# Side-chain changes in a nanobody against a Cryobacterium acyl carrier protein

A serine set between an aspartate and a leucine, at the start of a helix, marks the site considered here on the acyl carrier protein of Cryobacterium. In this protein family, the serine of that motif bears the phosphopantetheine arm that holds growing acyl chains. The binder is a nanobody (VHH). All structures and effects on binding are computed by a model, not measured.

Target sequence: MNEQDARAAVHAAIGQVAPDVDTEDLVETSRLRQDLELDSLDFLRLIETISQATGVDVPERDYTQVSTVKGLVEYVAAHG

Starting nanobody: QVQLVESGGGVVQAGGSLRLSCAASGSGFSILLMAWYRQAPGNVRRLVAAIDSRTGRTNYEDSVRGRFTISRDNAENTVSLQMNSLKPEDTAIYYCNVMIEGLDTRPIGMSWGQGTQVTVSS

Here is the predicted structure of the unmutated complex.
């Protein structure tokens, strides 16, 4: 899918997992755990939410690629 | 690099109990999550239970909720899974899993144990 659609899906999933995050002001280089303060269970829920919304699965071997908002958007765009 | 040592699997009759244990060792990382997954014959590997290292929050697969308890020993970097009221459907290879982060800006990584067989006979 194109990057704009992937970004929209990722931002929606972040808003669903962490309602306190303002996704309109989300910085793409934000680190999911350190900057958005998602704990490890939130991260797993985020991956599942994206899978349900887009059909894009992020297998555990690829978690190293999706530690930032930008990384996750690029991953979804490339595999969607 | 993290090393995982699993123990506690075996054969037990339905209604019985087992306790799995997994010790994580190594340096240069923080443990974010400790978890147990299982894989039954002919099925994909699925999450059974997980515990967040920072918050202590837990999550359980619906089929084990109320029967299994995940716990962490902070002093020994050990995670345990107490499995009570075991059913034949719980028969699987159980895998210890840790999610780690390097102490610098390195990305998130995962590590897996070798797996331990749990067999519940009726």
């Amino acid at each position: 899918m194109n990057e704009q659609d992937a970004r929209a899906a990722v931002h929606a999933a972040i808003g669903q997992v962490a309602p306190d995050v303002d996704t309109e002001d989300l910085v793409e280089t934000s680190r999911l755990r350190q900057d958005l303060e998602l704990d490890s269970l939130d991260f797993l829920r985020l991956i599942e939410t994206i899978s349900q919304a887009t059909g894009v699965d992020v297998p555990e071997r690829d978690y190293t690629q999706v530690s930032t908002v930008k990384g996750l958007v690029e991953y979804v765009a490339a595999h969607g | 690099q993290v090393q995982l040592v699993e123990s506690g699997g075996g054969v037990v009759q339905a209604g019985g109990s087992l306790r799995l244990s997994c010790a994580a060792s190594g340096s240069g990382f923080s443990i974010l999550l400790m978890a147990w997954y299982r894989q039954a014959p002919g099925n994909v590997r699925r999450l059974v239970a997980a515990i967040d290292s920072r918050t202590g929050r837990t999550n359980y697969e619906d089929s084990v909720r109320g029967r299994f308890t995940i716990s962490r020993d902070n002093a020994e970097n050990t995670v345990s899974l107490q499995m009570n009221s075991l059913k034949p459907e719980d028969t699987a290879i159980y895998y210890c899993n840790v999610m780690i982060e390097g102490l610098d800006t390195r990305p998130i990584g995962m590590s897996w144990g070798q797996g331990t067989q749990v067999t519940v006979s009726s």

Numbering is sequential along each chain and follows no antibody scheme, and residues belong to the binder unless identified as the target's.

In the starting model, CDR1 places L32 against target R33 and L33 against target S40 and L41. In CDR2, D52 and T55 hydrogen-bond to target S40 and D39 respectively, while R57 forms salt bridges with target D39 and D42. In CDR3, M99 lies on target F43, L44 and Y63, and E101 pairs with target R33. This design is the first running best, and each variant is made from, and compared with, the running best of its time.

## R106→H

The change R106→H, in CDR3, is neutral in silico. Neither the arginine nor the histidine keeps a stable contact with the target, so the loss of length and charge presumably goes unfelt in this pose. The starting design remains the running best.

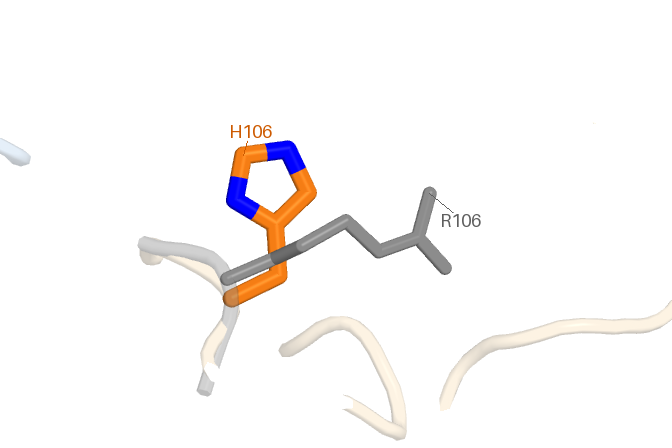
R106→H, with the old binder laid onto the new pose, the old side chain gray and the new one orange; target residues, blue in close-ups, are too distant to be drawn here. These views use one predicted model apiece and draw its polar contacts as dashes; only those that persist from model to model count as bonds in the text.

## R57→H + E101→H + I108→Y

The variant R57→H + E101→H + I108→Y underperforms severely in silico. The model cannot place it reliably, so its new contacts are unknown. Beforehand, R57 pairs with target D39 and D42, E101 pairs with target R33, and I108 in CDR3 grazes target Y63 and T64. Mostly uncharged histidines are unlikely to sustain those salt bridges, although no single change can be blamed.

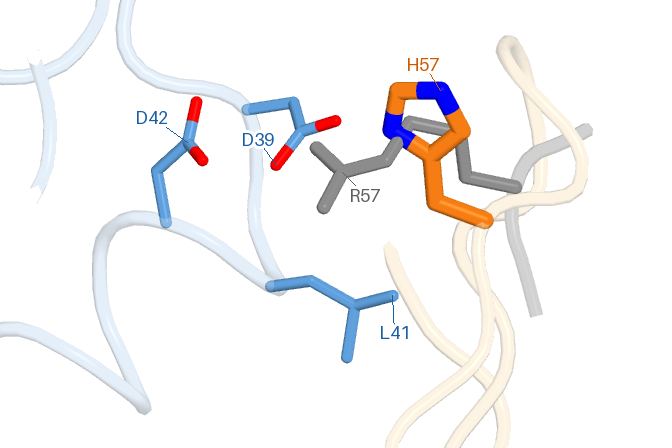
R57→H with target D39, L41 and D42.

## L32→G

For L32→G, in CDR1, the predicted effect is positive. Glycine gives up the leucine's contact with target R33 but keeps the backbone hydrogen bond to target S40, which needs no side chain. Nearby, D52 exchanges a hydrogen bond to target S40 for one to the backbone of target L41, and E101 gains one to target S40.

Less favorably, R54 approaches the like charge of target R33, and P107 leaves target T64. Removing the leucine may let the loops settle better around the serine. L32→G is carried forward.

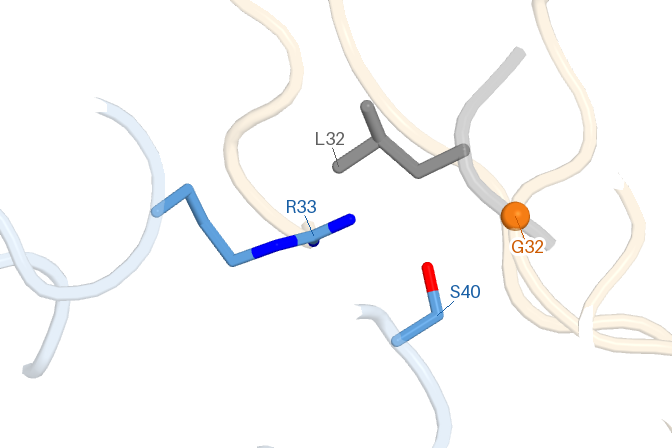
L32→G with target R33 and S40.

## I108→F

I108→F has a strongly negative predicted effect. The isoleucine now rests against target T64, whereas the phenylalanine variant has no dependable placement. A broad, rigid ring may not fit CDR3 as the loop is arranged in this design, and isoleucine stays.

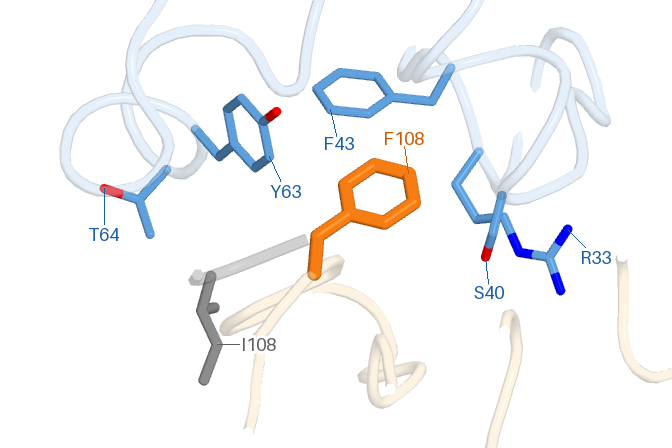
I108→F with target R33, S40, F43, Y63 and T64.

## N59→T + E101→R + M110→R

With N59→T + E101→R + M110→R, the nanobody greatly underperforms the running best in silico. The original residues span the site: N59 touches target L41, E101 hydrogen-bonds to target S40, and M110 lies against target E60 and Y63. The variant's pose is too uncertain to show what replaces these contacts. Extra positive charge in CDR3 is one possible cause, and the set is dropped.

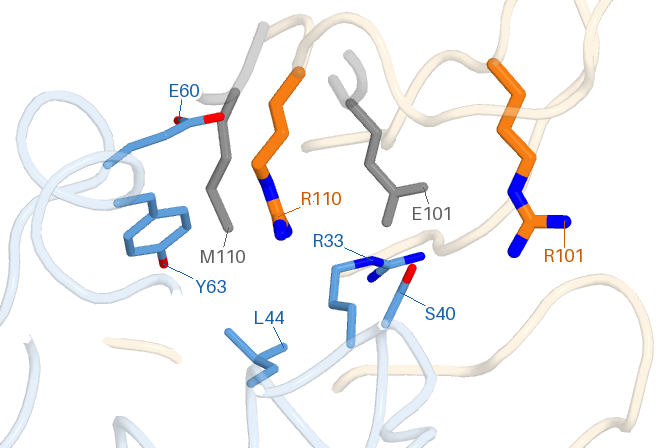
M110→R and E101→R with target R33, S40, L44, E60 and Y63.

## E101→R

Made alone, E101→R also has a strongly negative predicted effect. Glutamate can accept a hydrogen bond from target S40 and complements the charge of nearby target R33. Arginine is suited to neither role, which may be why no credible complex emerges. This change could account for the preceding result, leaving the effects of N59→T and M110→R unresolved. E101 is retained.

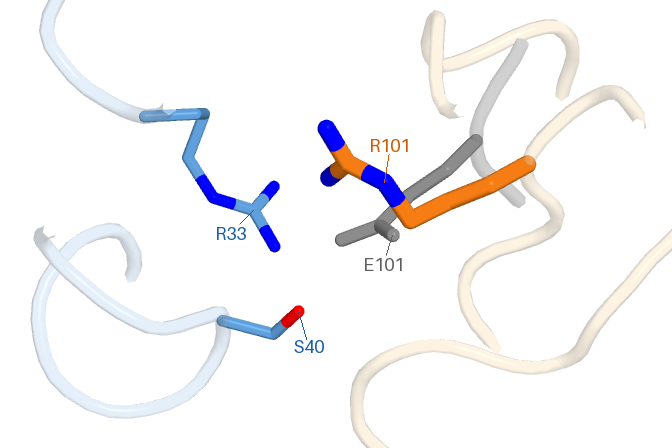
E101→R, with the variant laid onto the earlier design's pose, beside target R33 and S40.

## L33→E

The CDR1 variant L33→E underperforms by a wide margin in silico. Leucine covers target S40, L41 and L44, a largely nonpolar stretch of helix. The glutamate variant cannot be positioned with confidence, but a likely difficulty is the cost of stripping water from a carboxylate to set it against leucines. The change is discarded.

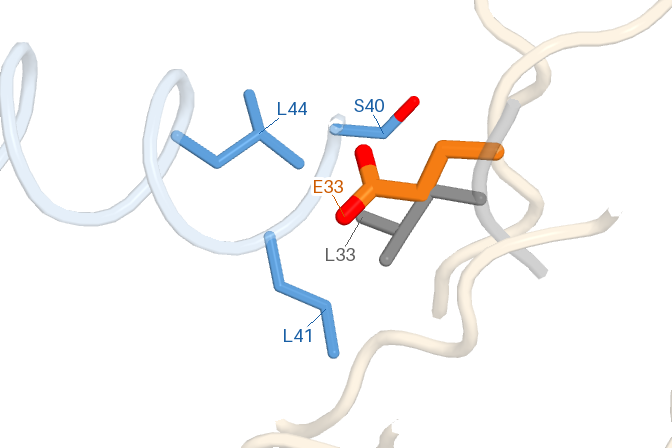
L33→E with target S40, L41 and L44.

## A50→Y + R54→E + R57→H

The predicted effect of A50→Y + R54→E + R57→H, all in CDR2, is strongly negative. In the running best, A50 just reaches target L41, R54 sits near target R33, and R57 bridges to target D39 and D42. Glutamate at 54 could in principle relieve a repulsion, but crowding by the tyrosine or loss of the salt bridges may outweigh that. No trustworthy pose is available to separate these possibilities, and none of the changes is kept.

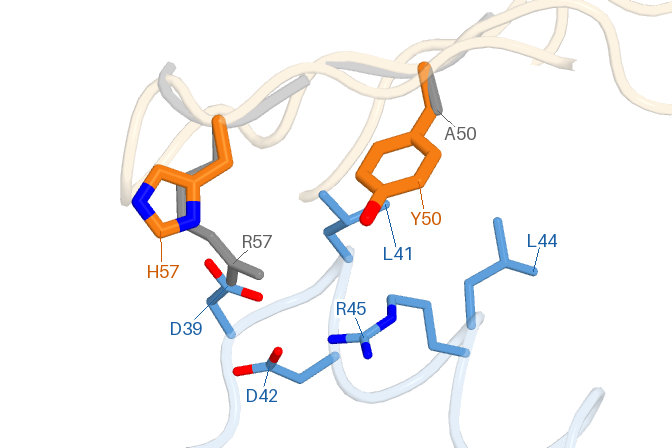
R57→H and A50→Y, with the variant laid onto the earlier design's pose, beside target D39, L41, D42, L44 and R45.

## R57→V

R57→V on its own underperforms heavily in silico. Arginine offers a charged tip to target D39 and D42 and a long stem that can lie along target L41, at the price of approaching target R45. Valine is short and uncharged, and the model finds no convincing arrangement for this variant. The salt bridges therefore appear to matter more than the nearby repulsion, a reading consistent with both variants containing R57→H. The arginine stays.

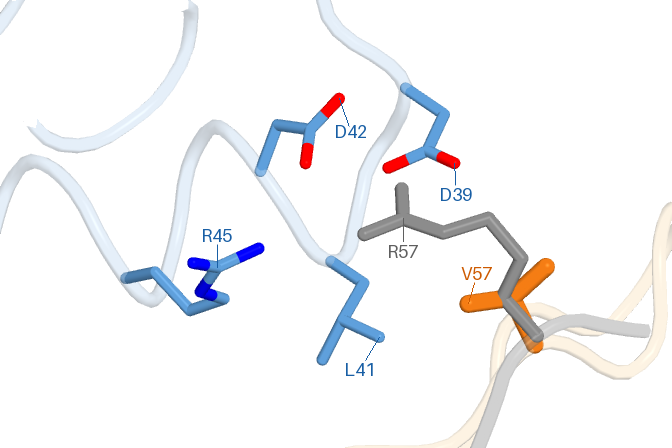
R57→V with target D39, L41, D42 and R45.

## R106→H in the G32 background

When R106→H is made in the design carrying G32, the predicted effect is positive. Here the arginine touches only target S67. Histidine keeps that contact, meets the ring of target F43 and hydrogen-bonds to the backbone of target Y63. The backbone of M110 gains a hydrogen bond to target E60, while that of G32 loses its bond to target S40.

A compact, polar ring seems to suit this mixed surface. The same change is neutral in the starting design, probably because position 106 does not engage the target there. The running best now carries L32→G + R106→H.

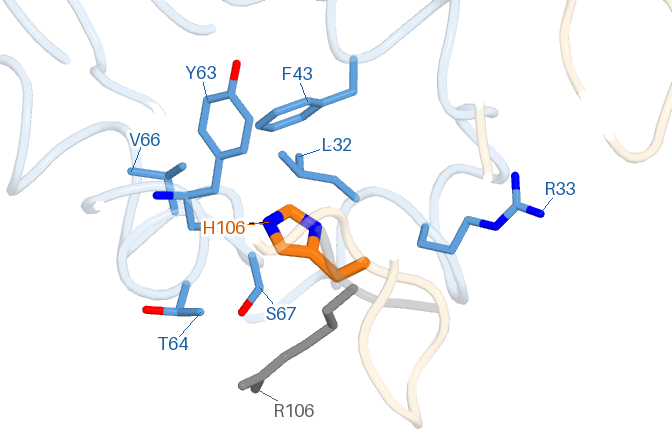
R106→H with target residues including R33, F43, Y63, T64 and S67.

## G32→N + L33→P + I108→P

The combination G32→N + L33→P + I108→P underperforms in silico. Asparagine loses the glycine's faint contact with target S40, P33 keeps target S40 but releases target L41 and L44, and P108 no longer holds target T64.

The nanobody shifts, so that framework Y37 hydrogen-bonds to target Y63 and R46 pairs with target D57, while D52 loses contacts with target D39 and the backbone of target S40. The new framework contacts apparently do not repay what the loops give up, and the running best is unchanged.

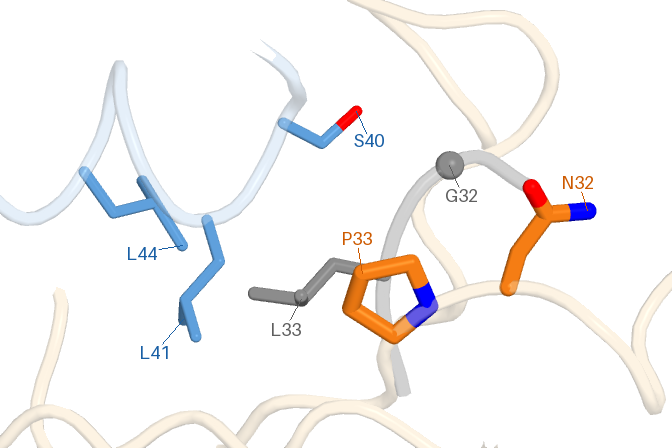
L33→P and G32→N with target S40, L41 and L44.

## I108→F in the G32, H106 background

Repeated with H106 present, I108→F again has a strongly negative predicted effect. The isoleucine's contact with target T64 gives way to ring contacts with target R33 and F43. Meanwhile T105 loses its hydrogen bond and packing with target R33, and W112 its hydrogen bond to target E60. The ring finds plausible partners, but seemingly at its neighbors' expense, and it is not adopted.

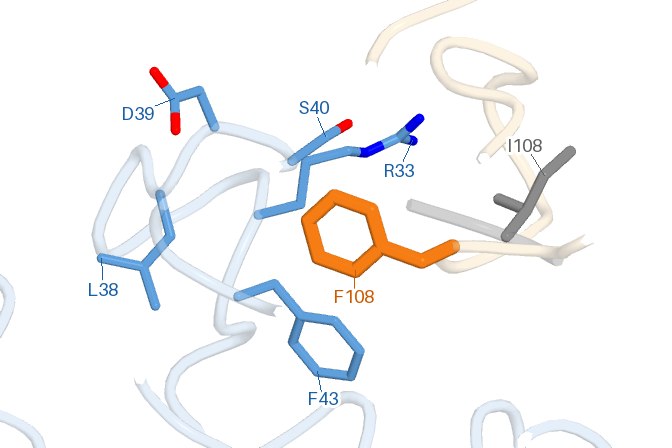
I108→F, with the old binder laid onto the new pose, beside target R33, L38, D39, S40 and F43.

## L33→F + P107→Y + I108→A

In silico, L33→F + P107→Y + I108→A underperforms by a large margin. Each change replaces a packing residue: L33 on target S40, L41 and L44, P107 on target F43 and Y63, and I108 on target T64. Bulky rings and a shortened side chain may spoil the match in shape, but the modelled complex is too doubtful to confirm this. The variant is set aside.

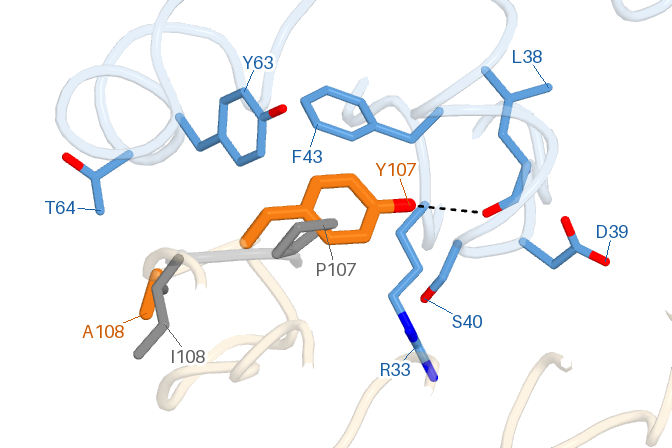
P107→Y and I108→A with target residues including R33, F43, Y63 and T64.

## T58→V

The predicted effect of T58→V, in CDR2, is negligible. Threonine and valine are similar in shape, and each only brushes target L41. Exchanging a hydroxyl for a methyl group seems to matter little at this margin of the interface, and the running best keeps T58.

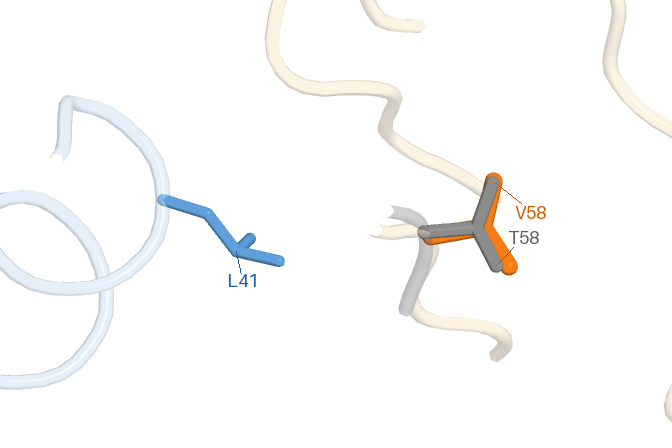
T58→V with target L41.

## G32→F

G32→F has a large negative predicted effect. Where glycine scarcely reaches target S40, phenylalanine lies against target R33, D39 and S40 and restores the backbone hydrogen bond to that serine. D52, E101 and P107 also gain contacts.

However, L33 leaves target L41, E101 loses its hydrogen bond to target S40, and the D104 backbone loses its bond to target Q34. These mixed shifts do not readily explain so large a decline. G32 remains in the running best.

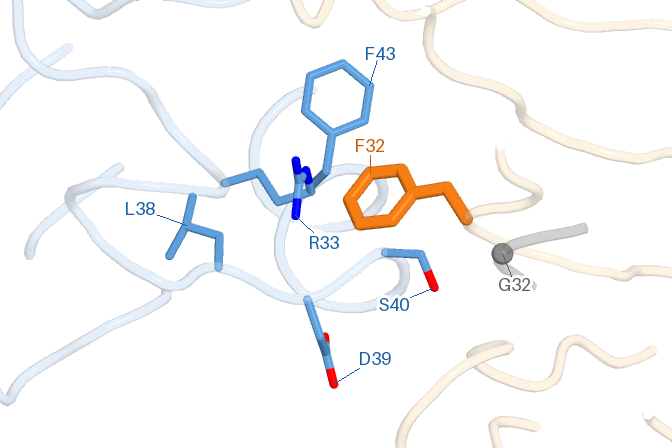
G32→F with target R33, L38, D39, S40 and F43.

## R57→Y + N59→K + D104→G

The variant R57→Y + N59→K + D104→G underperforms sharply in silico. It alters the salt bridges of R57 to target D39 and D42, the contact of N59 with target L41, and the CDR3 residue whose backbone bonds to target Q34. Its own pose is unreliable. Losing the arginine is a plausible cause, given R57→V, and a nearby lysine evidently offers no rescue here. The changes are not retained.

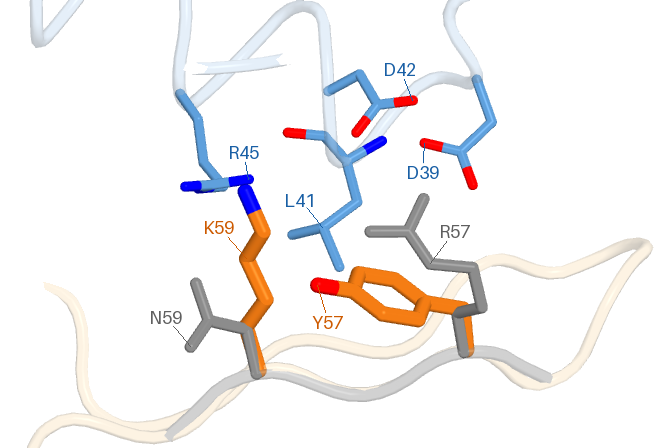
N59→K and R57→Y, with the variant laid onto the earlier design's pose, beside target D39, L41, D42 and R45.

## G32→F + P107→Q + I108→F

With G32→F + P107→Q + I108→F, the nanobody outperforms the running best in silico. The pose shifts, and F32 replaces the glycine's marginal contact by lying against target R33, D39, S40 and F43, with a backbone hydrogen bond to the serine.

Positions 107 and 108 effectively trade partners. Q107 takes over target T64 from the isoleucine, while F108 takes over target F43 and Y63 from the proline. F108 also reaches target R33 and S67 and forms a main-chain hydrogen bond with the backbone of target T64. S30 and the I31 backbone gain hydrogen bonds to target R33, and R54 moves away from that like charge, although L33 loses target L41 and E101 its bond to target S40.

Each phenylalanine alone has a strongly negative predicted effect in this same background, so the changes are not additive. Removing the proline may free CDR3 to seat F108, or the rings may need each other around target R33 and F43. No variant isolates P107→Q, and all three changes are carried forward together.

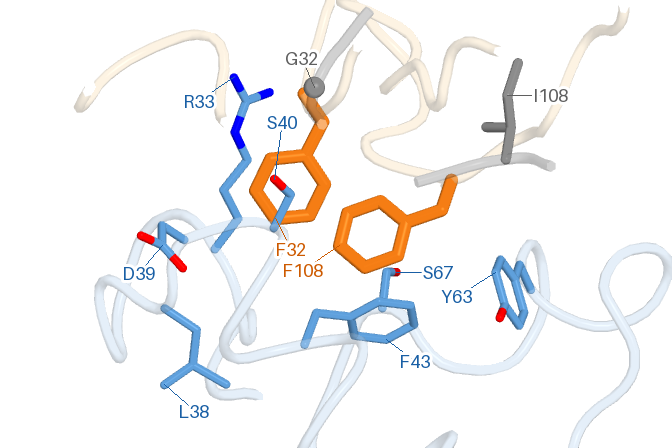
I108→F and G32→F with target R33, L38, D39, S40, F43, Y63 and S67.

## L32→F + R106→H + P107→Q + I108→F

The best design overall differs from the start by L32→F + R106→H + P107→Q + I108→F. It far outperforms the starting nanobody in silico, although confidence in its predicted interface is only moderate.

Final sequence: QVQLVESGGGVVQAGGSLRLSCAASGSGFSIFLMAWYRQAPGNVRRLVAAIDSRTGRTNYEDSVRGRFTISRDNAENTVSLQMNSLKPEDTAIYYCNVMIEGLDTHQFGMSWGQGTQVTVSS

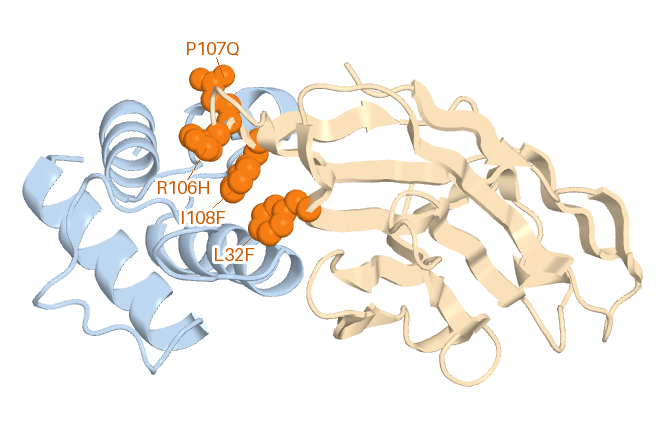
The whole final complex, with the target pale blue, the binder pale orange and the side chains that differ from the start as orange spheres.

The predictions favor a binder that matches the charges on either side of target S40. Position 57 calls for arginine, facing target D39 and D42, and position 101 for glutamate, which finally pairs with target R33 and hydrogen-bonds to target Q34. The polar D52 and T55 hold target D39 and S40, while M99, M110 and W112 together cover target F43, L44, E60 and Y63, though none of these binder residues is tested individually.

Around target R33, F43 and Y63, the predictions favor phenylalanines at 32 and 108, introduced together with glutamine at 107. Leucine is the preferred residue among those tried at 33. Histidine is favored at 106 once the loop reaches the target, and it ends up beside target R31 and S67.

The changes to avoid are loss of the arginine at 57, charge reversal at 101, an acid at 33, and either phenylalanine added alone. On this surface, the predicted value of a large side chain depends on the loop residues that accompany it.